Biochemist: The target is large ribosomal subunit protein uL1 from Metallosphaera sedula: MIVPKEKIEEAVKQALSKENNPKRGFTQSVELIIAFKDVDMKRGDIKLREAIVLPKPPSKPRNVLVVPSLEQMESAKRAEPNVILSKEELQKLQGAKRAVKKLASKNQWFLIAQDSMSLAGRILGPSLGPRGKFPTPLPSSSDVSEYILRYKRSTLVKTKDQPQTQTFVGTEDQPSGDLAENVFAVLNSIEGKIKGPAYIKAIYVKTSMGKPVQINLK

The starting design is a 70-residue minibinder: SDAEELQREIEKYKRLGQPVEVVRLYFFKLIVLADDPERFARTKADAERYVREENDPEAIQNFRALMGYL

Computed backbone of the complex, before any changes:
Amino acid sequence: MIVPKEKIEEAVKQALSKENNPKRGFTQSVELIIAFKDVDMKRGDIKLREAIVLPKPPSKPRNVLVVPSLEQMESAKRAEPNVILSKEELQKLQGAKRAVKKLASKNQWFLIAQDSMSLAGRILGPSLGPRGKFPTPLPSSSDVSEYILRYKRSTLVKTKDQPQTQTFVGTEDQPSGDLAENVFAVLNSIEGKIKGPAYIKAIYVKTSMGKPVQINLK
Amino acid sequence: SDAEELQREIEKYKRLGQPVEVVRLYFFKLIVLADDPERFARTKADAERYVREENDPEAIQNFRALMGYL
């Protein structure tokens, strides 16, 4: 049985409490941690890399870099991504290693027109690859605004070299019920991708600098 | 170089059993090798062998799609 939203919200409230989340000078992310047991990462027992649209958007949108086609440019601008680059502006980044690394680190999503995918691979790929990021092709349609808006509220669930995930689910200034909905959506989306609930050791919620609070699975 | 750095990441993700990531890194490596036909061909053959031997459905799908951009 998937975790009830009420149990998730209880943990979220505790993670946001003053006991577990001392006041900071900035708005913290809320993170979901899933720890697995009885798995061999080298054998590939857990392979997660899923983009999930959060049902309740974070107070600050995720940073999306877009390289639209000429036909897509106006609709891409309407979505107000963090960075828009024309194909020509992307080409001008050839050899600008510091600027490219900054773009790769500052943006969570890279949405690229299909006719620019090869160029994006050449210019951005050496910086994206080591960071575990990848250019995602835009659909062929001339209107990409809604596609971009979905990524502004999407999170990535992925495993790396440890048997766990740490996933962004929102910001501490959101209602605990909204954060609980986001956690619930992430847990539901990966349920079919894991071998079963027996491989879950523990599930925690925390703010970036806060103390982790375990979600009561009973 | 970029190609050597990408090859180190390829080997890392092979050891981690992450075939979709390996395919994505091969895509980047092939692109940076576009002007070196011999290394490009060798890398492409390595990638095709990896995809065939790993036989992961998601990695196969990703590889097929990505090769279309080359």

How does it sit?

Structural biologist: Binder helix 2 lays F27, F28, I31 and V32 across a target patch that includes G121, G125, P126 and F134. Helix 1 flanks it at target P130, and helix 4 reaches target M117. All structures and effects here are computed, not measured, so real binding may differ.

Biochemist: True or false: L6M+D56S weakens binding.

Structural biologist: True, predicted binding is far weaker. In helix 1, M6 rests on target P126 and P130, where leucine only grazed the surface. However, loop residue 56 loses its salt bridge to target K47, and binder R24 stops packing against target R49. The lost bridge may matter, but neither mutation is isolated.

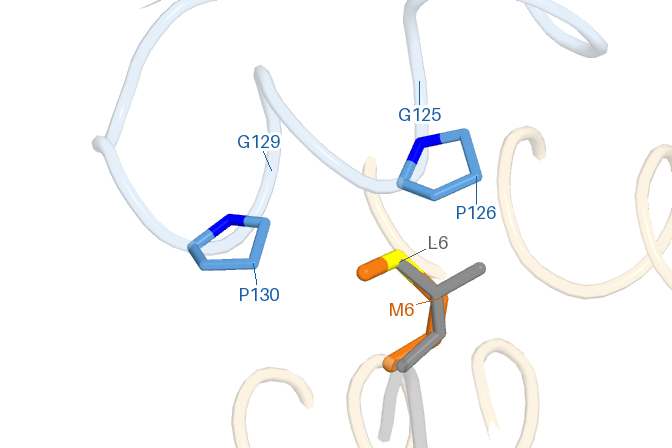
L6M beside target G125, P126, G129 and P130, with the old side chain gray, the new one orange and target residues blue. Dashes in these pictures mark polar contacts in a single prediction; the description keeps to bonds found in a majority of the models.

Biochemist: How does F28T+D56E affect affinity?

Structural biologist: Predicted affinity falls sharply, and no reliable pose emerges. F28 covered target G121, G125, G129, F134 and P135. Glycines leave backbone exposed for a flat ring to lie on, which threonine probably cannot match, though lengthening the acid at 56 may also contribute.

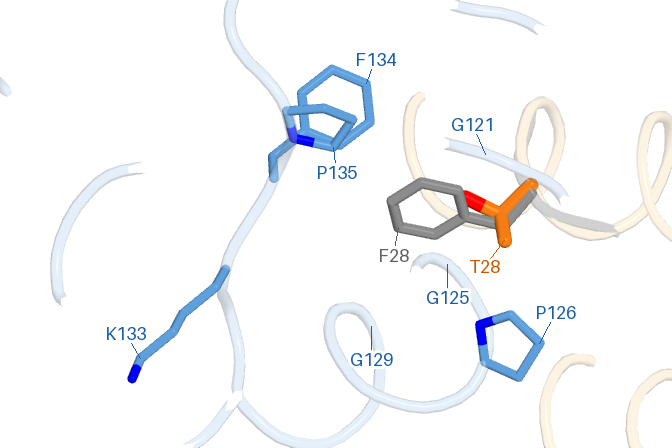
F28T laid onto the earlier pose, near target G121, G125, G129 and F134.

Biochemist: Up, down or flat for E5Y+I31Q?

Structural biologist: Far down, in the prediction. Y5 keeps helix 1's contact with target P130, and Q31 still meets target S118, G121 and R122. Binder L6 gains target P126, while binder P19 leaves target K47. These contacts don't explain such a drop.

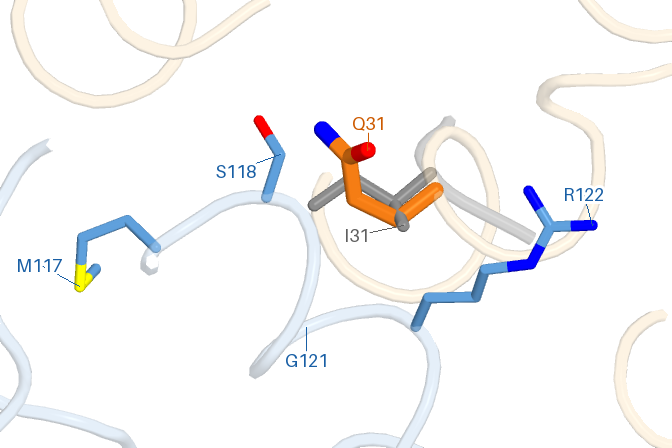
I31Q with target M117, S118, G121 and R122.

Biochemist: Is it true that L16S+F28N makes a weaker binder?

Structural biologist: Yes, a much weaker one is expected, and it cannot be placed with confidence. The mutations remove helix 1's leucine against target D161 and the central ring. Both small polar replacements for F28 fare badly, although each comes with a second mutation.

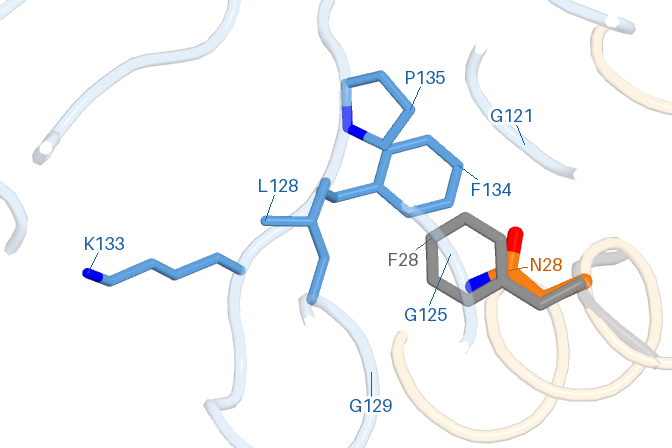
F28N laid onto the earlier pose, near target G121, G125, G129 and F134.

Biochemist: Evaluate F27L on its own.

Structural biologist: Computed affinity decreases greatly, leaving the pose uncertain. F27 lay against target F134. Leucine is also hydrophobic, so the ring's shape or reach seems to be what counts.

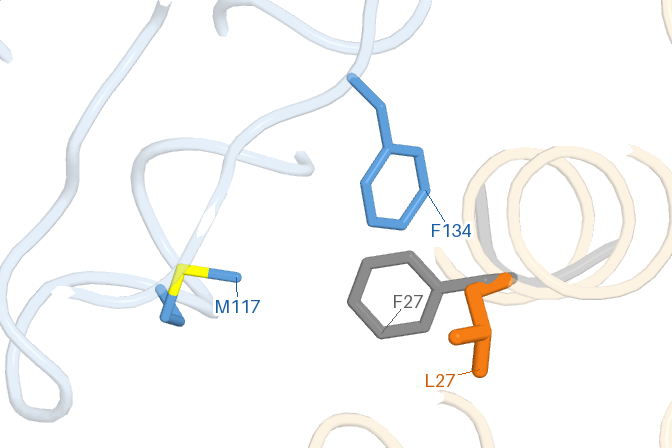
F27L with target M117 and F134.

Biochemist: Which way does F27L+L66R move binding?

Structural biologist: Steeply down, as modelled, again without a dependable pose. F27 and helix 4's L66 both touched target F134. A charge may suit that ring poorly, but F27L is so damaging alone that arginine's effect is unclear.

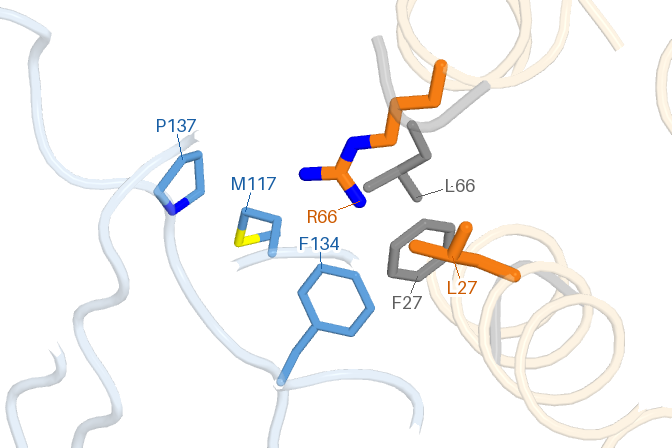
F27L+L66R laid onto the earlier pose, near target M117, F134 and P137.

Biochemist: True or false: L25N weakens binding.

Structural biologist: False, predicted binding strengthens, and this candidate becomes the current lead. The helix 2 leucine sat against target G129, which asparagine only brushes. Binder L6 now meets target P126, and binder E9 reaches G129, so perhaps helix 1 can settle closer.

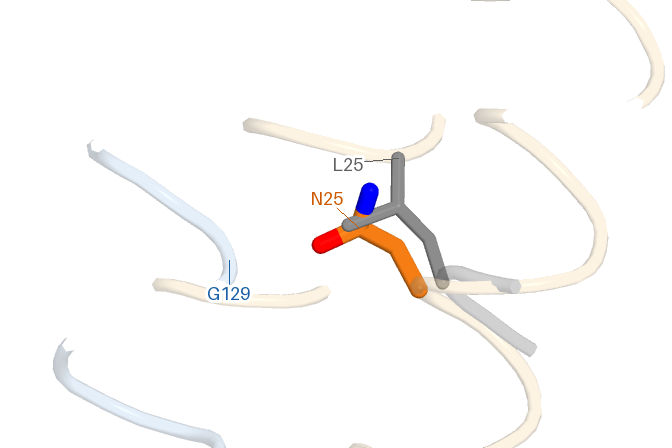
L25N beside target G129.

Biochemist: With N25 carried forward, what does E5R do to affinity?

Structural biologist: Nothing discernible is predicted, so the current lead stands. Glutamate leaned on target P130, whereas arginine skims P126 and P130. Charge at this position appears to matter little.

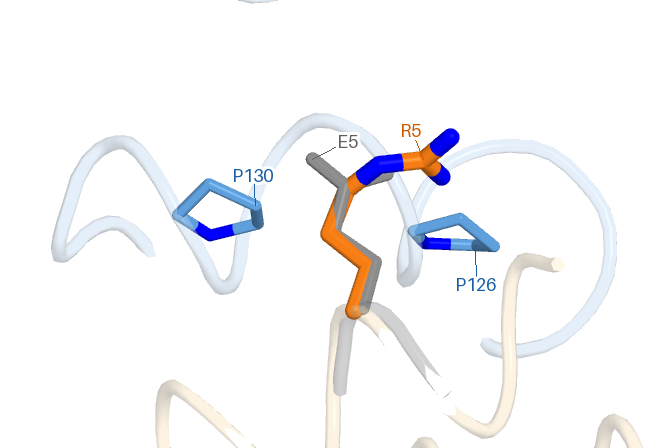
E5R near target P126 and P130.

Biochemist: Up, down or flat for L16R?

Structural biologist: Flat, by prediction. Arginine keeps the contact with target D161 and adds a salt bridge to it, while binder Q18 hydrogen-bonds to the backbone of target T159. Such polar pairs may only repay the cost of shedding water. L16 stays.

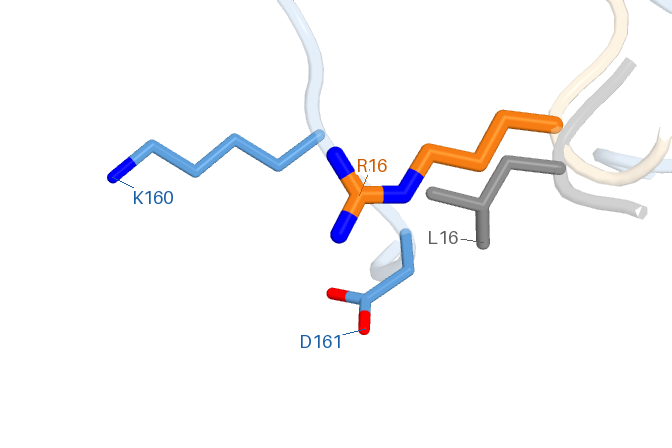
L16R with target K160 and D161.

Biochemist: Is it true that Y69H weakens binding?

Structural biologist: Yes, the expected loss is large. The helix 4 tyrosine spanned target Q114, M117 and P137, but histidine retains only M117. Its smaller ring probably cannot cover the patch.

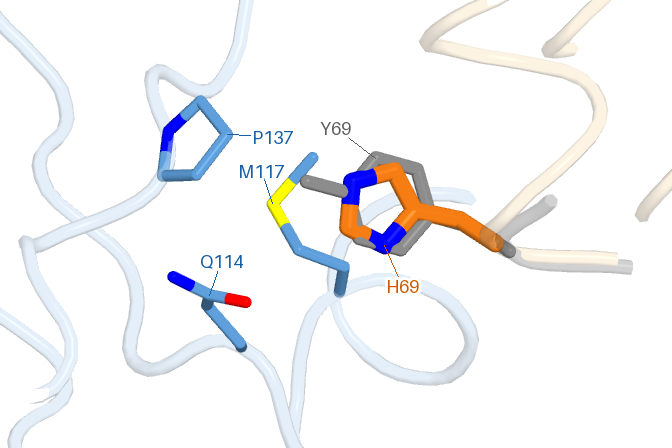
Y69H with target Q114, M117 and P137.

Biochemist: Evaluate the effect of P19V+Y69L.

Structural biologist: Modelled affinity drops heavily. L69 hardly reaches target M117 and S118, and V19, in helix 2, loses proline's light touch on target K47. At target G129, binder Y13 gains a backbone hydrogen bond and N25 packs closer, while E9 withdraws. Losing tyrosine is a plausible cause, though P19V could share the blame.

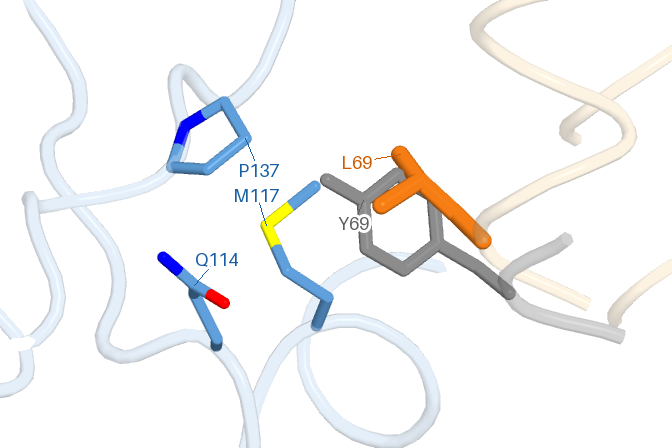
Y69L with target Q114, M117 and P137.

Biochemist: Does L16R+R24E send binding up, down or neither?

Structural biologist: Neither, in the prediction, so it is not kept. In helix 2, E24 replaces a like-charge pairing with a salt bridge to target R49 and still touches target F134. R16 meets target D161, this time without bridging. The better charge match brings no evident gain.

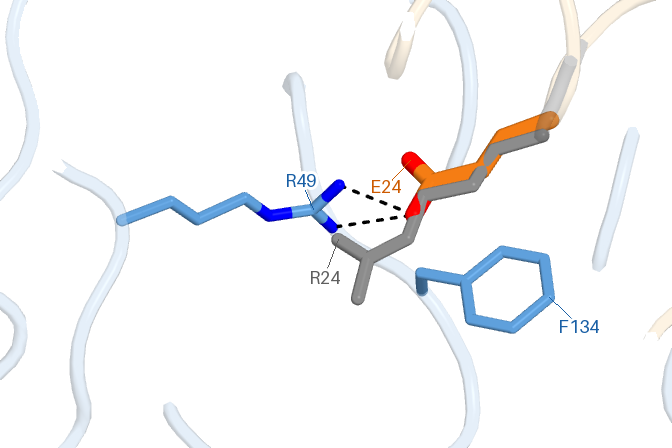
R24E with target R49 and F134.

Biochemist: True or false: E9A+I31A makes a weaker binder.

Structural biologist: False, it is predicted to bind more strongly, and both mutations join N25 in the current lead. A9 gives up target G129 and just grazes P130. A31 loses target S118 but keeps G121 and R122. Meanwhile, binder V20, N25 and V32 gain packing against target R49, G129 and R122, respectively. Less bulk may let helix 2 sit more snugly.

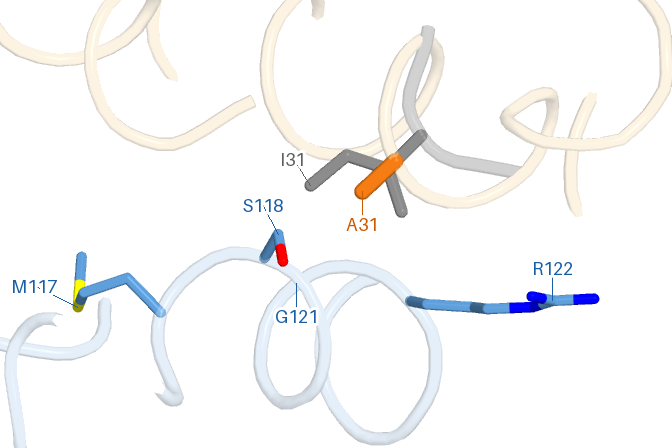
I31A with target M117, S118, G121 and R122.

Biochemist: What is the effect of A9P on affinity?

Structural biologist: A large computed decrease, with no trustworthy pose. Alanine scarcely touched target P130, so there is little contact to lose. Proline lacks the backbone hydrogen-bond donor a helix needs and probably distorts helix 1.

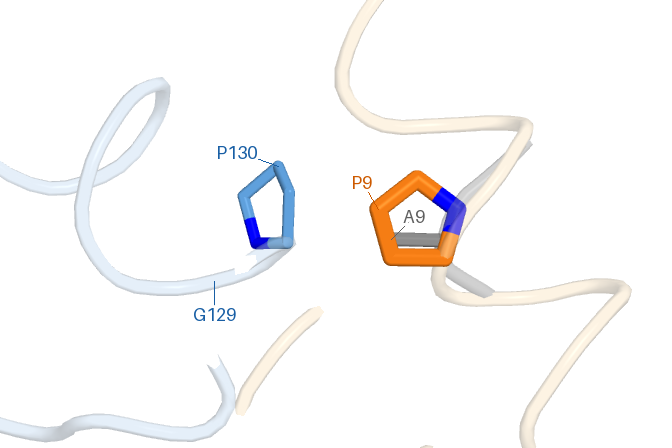
A9P laid onto the earlier pose, near target G129 and P130.

Biochemist: Up, down or flat for A9E+N25L?

Structural biologist: Flat, as modelled, and the current lead stays. E9 regains target P130, and L25 meets target G129 as asparagine did. Binder V20 and V32 lose their added packing, and binder E58 loses a salt bridge to target R49. This candidate is simply the starting design plus I31A, which suggests that A31 supplies much of the improvement.

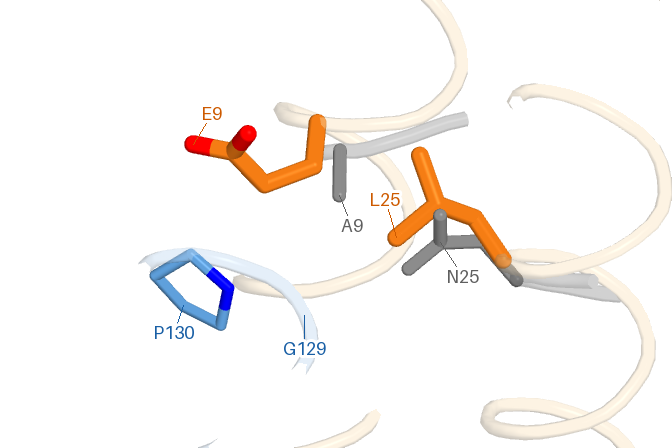
A9E+N25L near target G129 and P130.

Biochemist: True or false: Y69F weakens binding.

Structural biologist: True, predicted binding is far weaker. Phenylalanine holds target Q114 and M117 but loses P137, and binder V20 leaves target R49. Only the hydroxyl is removed, so its reach or polarity seems important, although no hydrogen bond is evident.

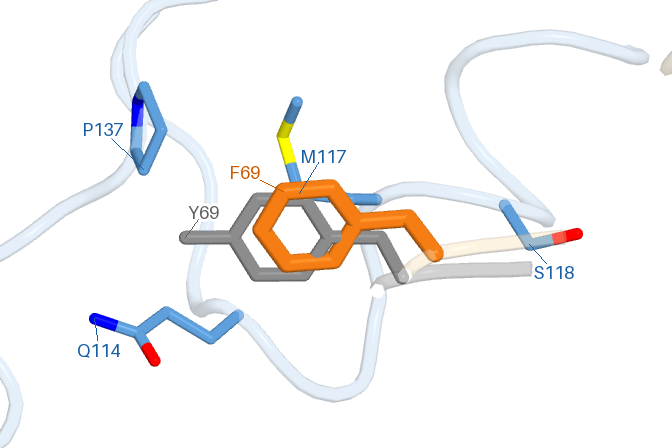
Y69F with target Q114, M117, S118 and P137.

Biochemist: Which design comes out best overall?

Structural biologist: L25N+E9A+I31A, with a confidently modelled interface and far better predicted binding than the start: SDAEELQRAIEKYKRLGQPVEVVRNYFFKLAVLADDPERFARTKADAERYVREENDPEAIQNFRALMGYL

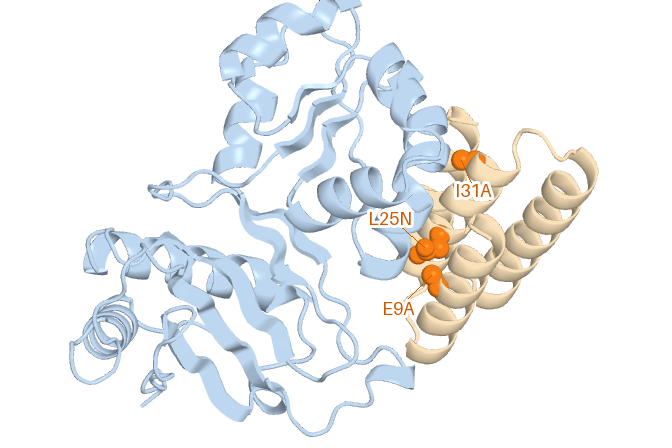
The final complex, with the target pale blue, the binder pale orange and side chains that differ from the start as orange spheres.

Biochemist: So what does this target want from a binder?

Structural biologist: The predictions favor aromatic side chains at the heart of the interface: binder F27 against target F134, Y69 across target Q114, M117 and P137, and, judging from paired mutations, F28 on the glycine-rich patch. Beside these, they favor a small alanine at 31, facing target G121 and R122. Asparagine at 25 helps while I31 is present, but may be dispensable alongside A31.

Around the edges, binder positions 5, 16 and 24 tolerate the charge changes in E5R, L16R and L16R+R24E, yet the added salt bridges bring no predicted gain. Keeping binder D56 by target K47 and L66 on target F134 is prudent, though neither is changed alone. The predictions argue against shrinking the aromatics, removing the hydroxyl of Y69, or putting proline at position 9.